A lone cysteine lies in one strand of the site studied here, on an acyl-CoA thioesterase from an Anaerolineales bacterium, with arginine-bearing loops and helices around it. The binder was an 86-residue miniprotein. All structures and changes in binding came from computation, not from measurement.

Target sequence: MSAEYPLLTEIAFPIRSYDTDFMGVVNNVVYVRWLSDLRHELLASTVSLAELMADGLGPALTRTEVNYLRPIRLADRPVGRMWVTQLRRTSWRVAAEFRCGDQLMASAQQAGCFIDLASLRPARVPAAMATAYDAQRPE

Starting binder: GFSVDITVDGDTATNKLSNGKSATIKINNNKVELLGDKSLFKVSEDDELYDDLDDEDREVLEEFAAMTVDELIDAIESAVEEFYNN

Predicted structure:
């Protein structure tokens, strides 16, 4: 089945007072933590993390771009969504959106690769992830 | 959980994983020294992974190869904390 958002992952993010600055606006660093949570859930939905640990493999993040379109504030109830936009032999790219209702508050893109954590050499994307992506990727 | 113990001593880093795997890696000019024609991405005769990498893979791997040792250690420790110990 082809999907517009391959491997789509969604998390509702509650806002705490210490996530905000003195004006009640969510700090930029919080978006980075939200993106990390999304990547973790996305990867865990396709592969056994225990198997990755046994193989000594890990994703390495090489690039993050965040577009802050509208401030998210303490009273907001943002939902983050992330999906894979590209998967290659060793590398991956994801896109993310943070929405309050129908309003797009921020968007992001991240890129990285998989590495052998002992040797620090590039490694193949896990087969289970590649299979799951291929089943859903746009044609 | 899972852990990675990275020790830097002069021009080497020793990475020890809690799963028993380990490696010693050369550091040159605050970057991990890699193989091939002294390039992360160049093919050796015995390394099929790097054969005919497409432009998208190569672009990301070049970003990875540009990381300093300190940036790499931070990325690995963050990844282990994010994915394996949380």
């Amino acid at each position: 089945m082809s999907a517009e958002y391959p491997l789509l992952t969604e998390i509702a993010f509650p806002i705490r007072s210490y996530d905000t600055d003195f004006m009640g606006v969510v700090n930029n660093v919080v978006y980075v933590r939200w993106l990390s949570d999304l990547r973790h859930e996305l990867l865990a939905s396709t592969v056994s993390l225990a198997e990755l640990m046994a193989d000594g493999l890990g994703p390495a993040l090489t690039r993050t771009e965040v577009n802050y379109l509208r401030p998210i504030r303490l009273a907001d109830r943002p939902v983050g969504r992330m999906w894979v936009t590209q998967l290659r032999r060793t590398s991956w790219r994801v896109a993310a959106e943070f929405r309050c209702g129908d309003q797009l508050m921020a968007s992001a893109q991240q890129a990285g690769c998989f590495i052998d954590l002992a040797s620090l050499r590039p490694a193949r994307v896990p087969a289970a992830m590649a299979t799951a992506y291929d089943a859903q990727r746009p044609e | 959980g899972f852990s990675v113990d990275i020790t830097v001593d002069g021009d080497t880093a020793t990475n020890k994983l809690s799963n028993g795997k380990s490696a010693t890696i050369k550091i040159n000019n605050n970057k991990v020294e890699l193989l091939g024609d002294k390039s992360l991405f160049k093919v050796s005769e015995d390394d099929e992974l790097y054969d005919d990498l497409d432009d998208e893979d190569r672009e990301v791997l070049e970003e990875f190869a540009a990381m300093t040792v300190d940036e790499l250690i931070d990325a690995i420790e963050s990844a282990v904390e994010e994915f394996y110990n949380n």

The first step, E56D/F83L, changed two helical residues of the binder. Glu56 had rested on the target's Gln86, and Phe83 on its Arg39, His40, Leu43 and Pro59. Computed binding placed the variant above the starting design, and it became the running best. Asp56 hydrogen-bonded to Gln86 and formed a salt bridge with the target's Arg88, while Leu83 traded Arg39 for the target's Leu49. Either the new charge pair or the more flexible hydrophobic side chain could have helped.

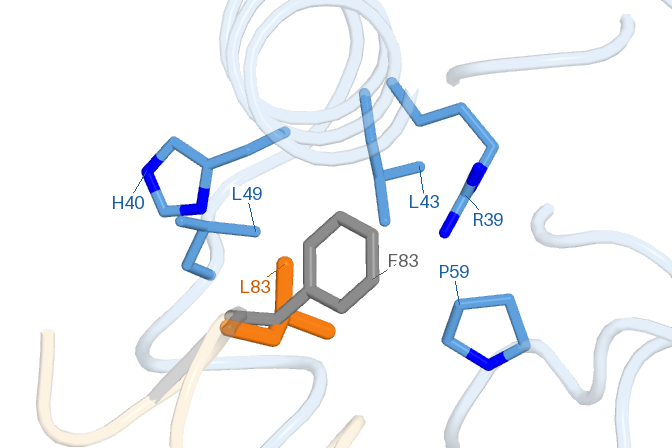
F83L beside the target's Arg39, His40, Leu43, Leu49 and Pro59, with the old side chain gray, the new one orange and target residues blue. In every panel, a dashed line is a polar contact in that particular model; a bond that most other predictions lack is treated as absent in the text.

In N15G/Y50E, the binder gave up Asn15, a strand residue hydrogen-bonded to the backbone of the target's Leu117 and Ala118, and Tyr50, which lay against its Pro122. Predicted affinity stood far below that of the running best. No reliable pose emerged. Glycine has no side chain to make those bonds, and glutamate is a poor partner for a proline ring, so both swaps were suspect.

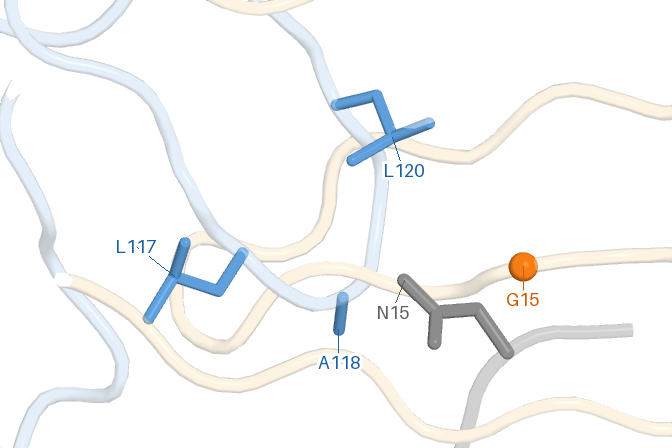
N15G, laid onto the earlier pose, near the target's Leu117, Ala118 and Leu120.

Next came L17D/F41N/F64Y. The binder's Leu17 had covered the target's Leu117 and Ala118, Phe41 had grazed Arg121, and Phe64 had sat among Ala60, Thr62, Cys113, Ile115, Leu120 and Pro122. Next to the running best, this variant was predicted to bind far worse. Its placement was uncertain, but burying a carboxylate or a hydroxyl against largely nonpolar surface would plausibly be costly.

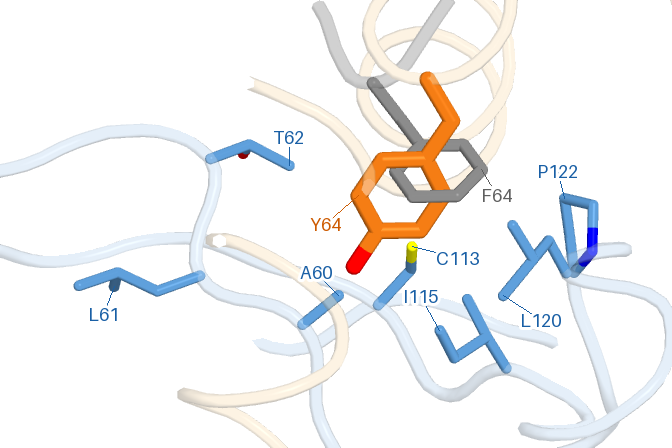
F64Y, laid onto the earlier pose, among target residues including Ala60, Thr62, Cys113 and Ile115.

A13L/I25L/E82D altered the binder's Ala13, which had no lasting target contact, Ile25, which touched the target's Ser119 and Leu120, and Glu82, which hydrogen-bonded to its Ser36. The swaps were expected to strengthen the complex greatly, and all were carried forward. Leu13 and Leu25 behaved like their predecessors. Asp82 kept the Ser36 bond and added a salt bridge with the target's Arg39, contact with Pro59 and a backbone hydrogen bond to His40. The shorter acid probably seated this helix better, although it was not tested alone.

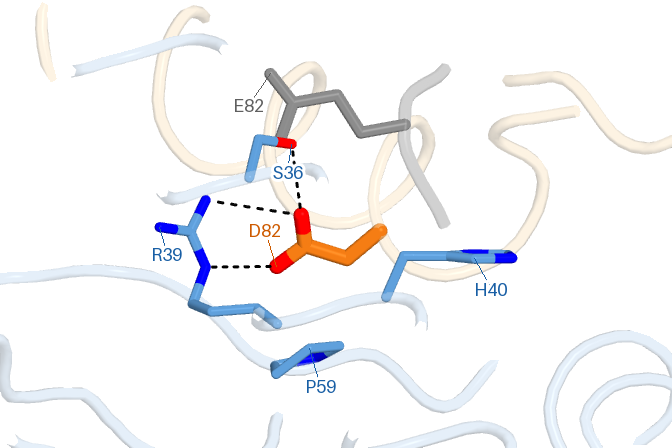
E82D, with the old binder laid onto the new pose, beside the target's Ser36, Arg39, His40 and Pro59.

N15V changed only the binder's asparagine that bonded to the backbone of the target's Leu117 and Ala118. Bearing this substitution, the binder was modelled to hold the target much less strongly. Val15 leaned on the target's Leu120 instead, and the binder's Leu49 lost its hold on Arg89. Nonpolar contact apparently could not replace an amide fitted to exposed backbone.

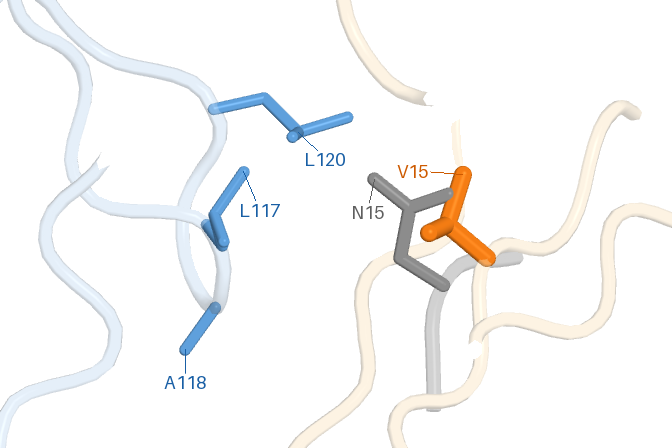
N15V near the target's Leu117, Ala118 and Leu120.

M67Q/D82M replaced the binder's Met67, which lay on the target's Thr62, and Asp82, the partner of its Ser36 and Arg39. The prediction put this pair far below the running best. No dependable pose was found. Methionine cannot form a salt bridge with arginine, a likely cost, though Gln67 may have contributed.

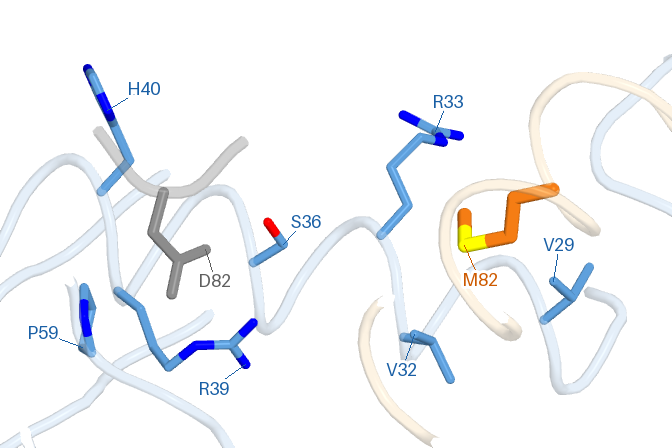
D82M, laid onto the earlier pose, near target residues including Ser36, Arg39, His40 and Pro59.

N15S/L17M/S78Y involved the binder's Asn15 and Leu17, both at the target's Leu117 and Ala118, and Ser78, which hydrogen-bonded to its Arg39. Computed affinity fell well short of the running best. Yet Ser15 kept the backbone bonds, Met17 kept the packing, and Tyr78 bonded to both Ser36 and Arg39. The binder's Asn19 and Lys21, however, lost their bonds to the target backbone from Met53 to Asp55. The local contacts did not explain the drop, and a displaced strand edge was only one possibility.

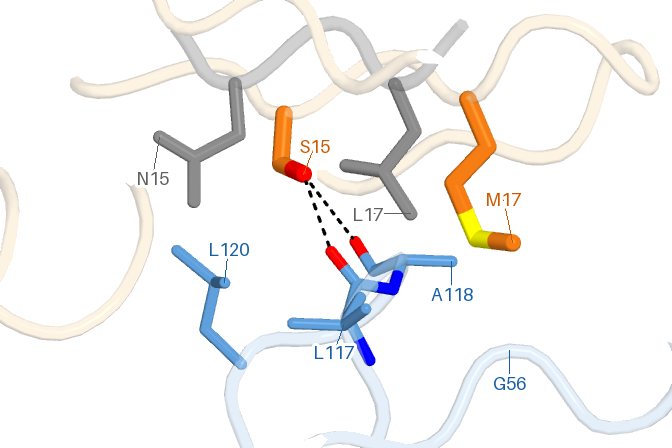
N15S and L17M near the target's Gly56, Leu117, Ala118 and Leu120.

Y84Q exchanged a tyrosine near the binder's C-terminus that by then only brushed the target's His40 and Met53. The variant was predicted to bind better than the running best and took its place. Gln84 merely grazed His40, while the binder's Leu17 gained contact with the target's Gly56. These small changes offered no clear cause, though a little-buried ring may have been better replaced by a polar group.

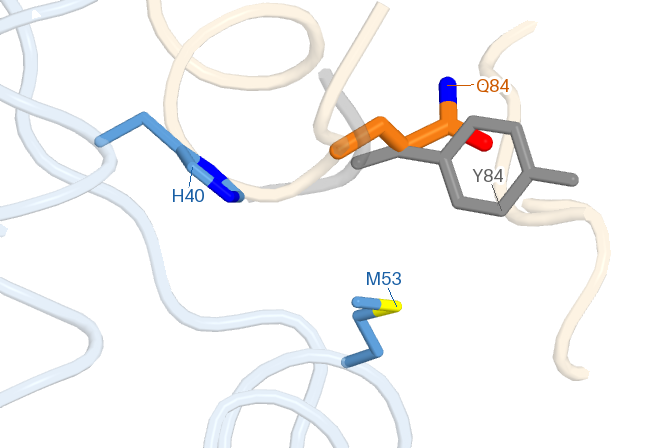
Y84Q beside the target's His40 and Met53.

N15V was then tried on this background, where the binder's Asn15 still bonded to the target's Leu117 and Ala118. The swap was expected to weaken the complex severely. Val15 scarcely reached the target's Leu120, and the binder's Leu17 and Ala23 lost contact with Gly56 and Ala118, respectively. The repeated result supported a specific role for asparagine here.

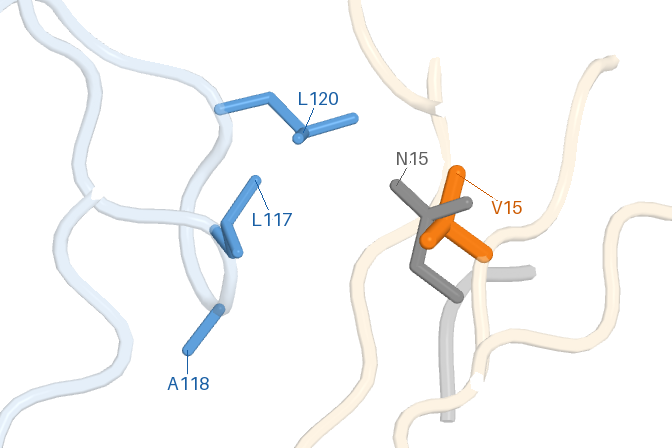
N15V with the target's Leu117, Ala118 and Leu120.

T24S/K31R/L83F changed the binder's Thr24 and Lys31, neither in regular contact with the target, and Leu83, which now rested on the target's Leu52 and Met53. With these swaps, predicted binding was much weaker. The pose could not be trusted. Phenylalanine had been accommodated in the starting design, but it may no longer have fitted once Leu83 had settled into a different spot. Effects of the other swaps could not be excluded.

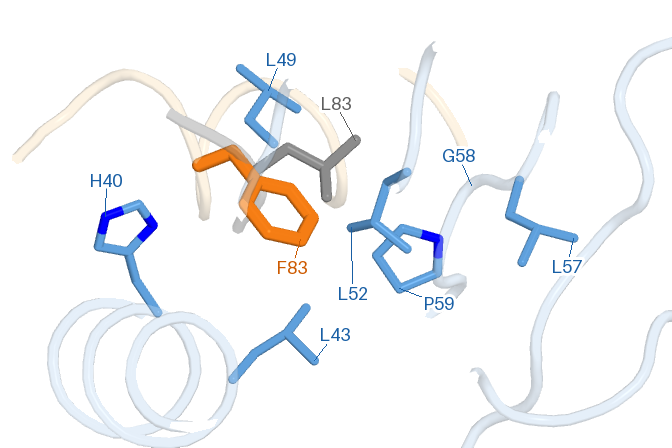
L83F near target residues including His40, Leu43, Leu49, Leu52 and Pro59.

In K21I/D57N/I76M, the binder's Lys21 had bonded to the backbone of the target's Asp55, and Ile76 had touched its Leu120. Asp57 had bonded to the target backbone at Arg89, Thr90 and Ser91, and to the Ser91 side chain. Computation placed the variant far beneath the running best. It gave no convincing pose. A carboxylate suits a run of backbone NH groups in an arginine-rich loop, so the neutral Asn57 was a plausible cause, as was the loss of the Lys21 bond.

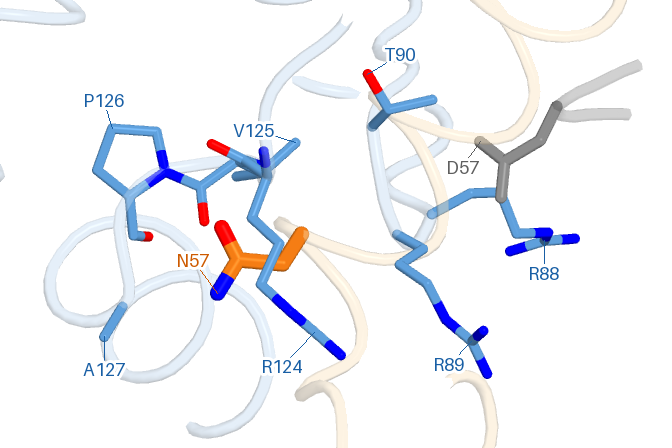
D57N, laid onto the earlier pose, near target residues including Arg88, Arg89 and Thr90.

L17E/E45Q/L61F took in the binder's Leu17, against the target's Gly56, Leu117 and Ala118; Glu45, with no steady partner; and Leu61, against its Thr90, Cys113 and Pro122. Modelled affinity stood far below that of the running best. The binder shifted: Glu17 made no stable contact, Gln45 remained free, and Phe61 left Thr90 and Cys113 for Arg121 while keeping Pro122. Charge at a nonpolar patch, extra bulk near the cysteine, or both may have moved it.

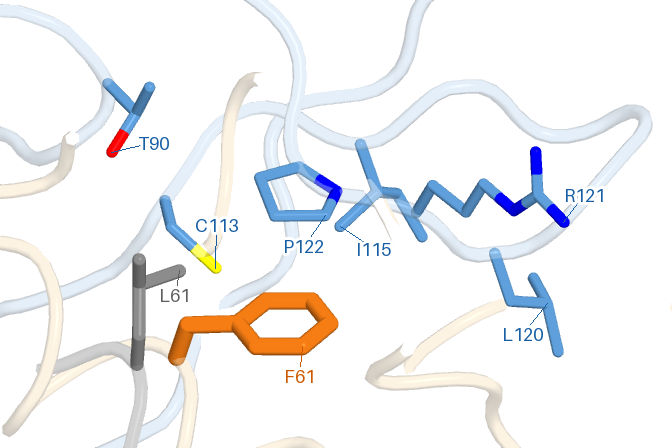
L61F near target residues including Thr90, Cys113, Arg121 and Pro122.

D54S/F64G/A79L altered the binder's Asp54, salt-bridged to the target's Arg88; Phe64, on the strand surface around its Cys113; and Ala79, close against its Gly58 and Pro59. Compared with the running best, the variant was predicted to bind much more poorly. No firm pose resulted. A lost charge pair, a cavity where the ring had been and crowding at position 79 were all reasonable explanations.

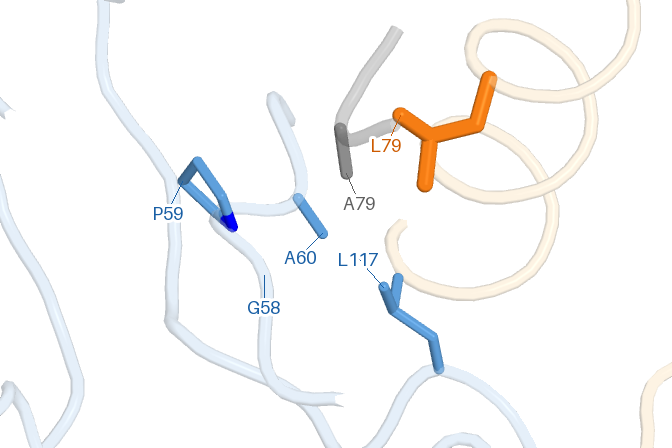
A79L, laid onto the earlier pose, near the target's Gly58, Pro59, Ala60 and Leu117.

L25A/L35T/Y50L changed the binder's Leu25, on the target's Leu120; Leu35, without a steady contact; and Tyr50, on its Pro122. These swaps were expected to leave the complex about as strong as before, and the running best was retained. Ala25 lost its contact, Thr35 skimmed the target's Arg121, and Leu50 still covered Pro122. Unless opposing effects cancelled, neither Leu25 nor the ring of Tyr50 was essential.

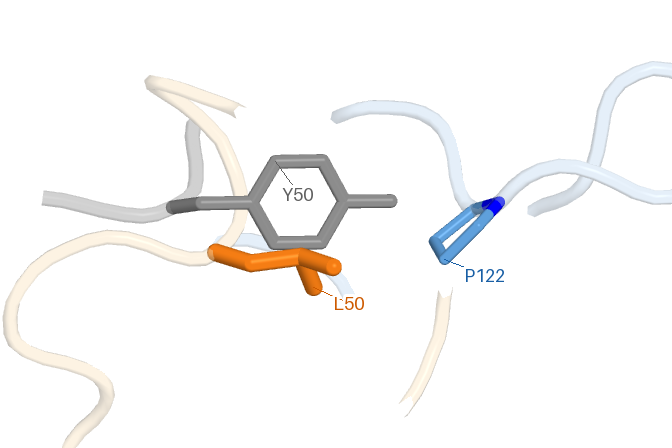
Y50L beside the target's Pro122.

N19Y/V60L/E81L replaced the binder's Asn19, bonded to the backbone of the target's Met53 and Ala54; Val60, fitted against its Ser91, Gly112 and Cys113; and Glu81, which lightly touched Ser36 and His40. So substituted, the binder was computed to bind far less strongly. Its position was unresolved. Tyrosine probably could not reproduce the amide's bonds, and leucine may have been too long for the space over Gly112.

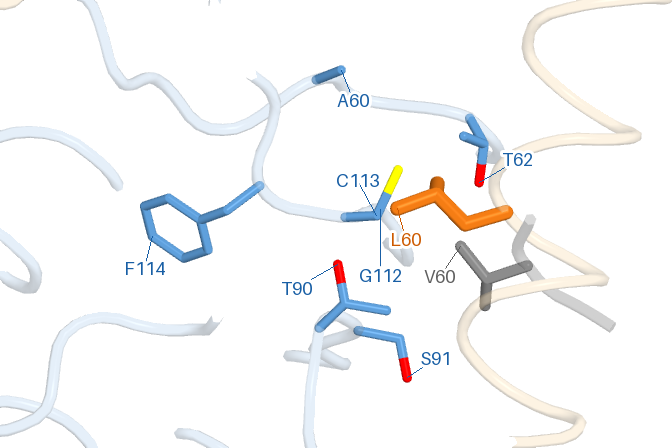
V60L, laid onto the earlier pose, near target residues including Ser91, Gly112 and Cys113.

L34D/G36A/E48D involved the binder's Leu34, which just reached the target's Leu120; Gly36, which had no regular contact; and Glu48, which made a backbone bond to Arg89 and a salt bridge with Arg124. The prediction placed this variant above the running best, and it was kept. Asp34 and Ala36 made no lasting contacts, and Asp48 only grazed Arg124. The binder's Leu40, however, gained packing on the target's Leu120 and Arg121 and a backbone bond to Arg121. The benefit was probably indirect, perhaps because alanine steadied the short helix preceding that loop.

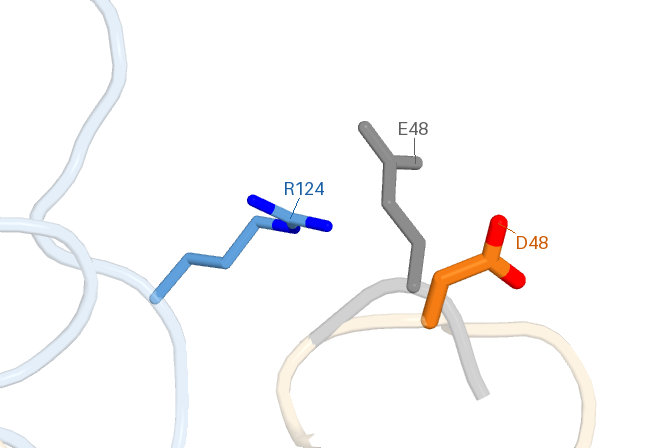
E48D beside the target's Arg124.

That variant was the best overall, with a confidently modelled interface and predicted binding far above the start. It carried A13L/I25L/L34D/G36A/E48D/E56D/E82D/F83L/Y84Q.

Final binder: GFSVDITVDGDTLTNKLSNGKSATLKINNNKVEDLADKSLFKVSEDDDLYDDLDDDDREVLEEFAAMTVDELIDAIESAVEDLQNN

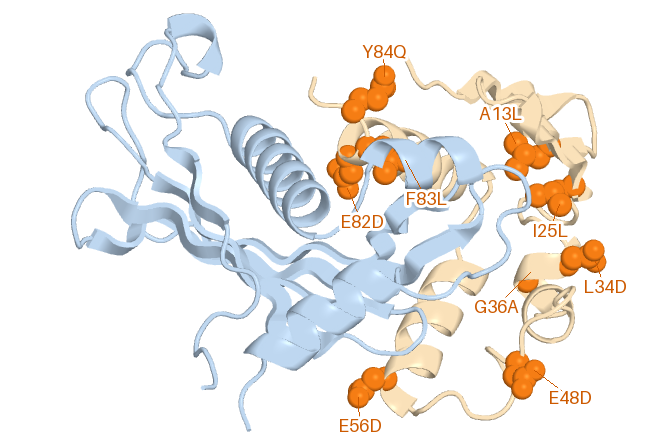
The final complex, with the target pale blue, the binder pale orange and side chains that differ from the start as orange spheres.

The predictions favored a binder with a closely fitted nonpolar center and polar anchors around it. Its Val60, Leu61 and Phe64 covered the target surface around Cys113, Leu17 covered Leu117 and Ala118, Ala79 lay against Gly58 and Pro59, and Leu83 met Leu52 and Met53. Short acids suited the basic rim, with the binder's Asp54 and Asp56 at the target's Arg88, Asp57 at the backbone from Arg89 to Ser91, and Asp82 at Ser36 and Arg39. The binder's Asn15, Asn19 and Lys21 bonded to exposed target backbone.

The firmest predicted preferences, from single swaps, were for asparagine over valine at binder position 15 and glutamine over tyrosine at 84, while positions 25 and 50 appeared tolerant. Less certainly, because those swaps came in groups, the predictions argued against charge at 17, larger side chains at 60, 61, 79 and 83, tyrosine or glycine at 64, and removal of the acids at 54, 57 and 82.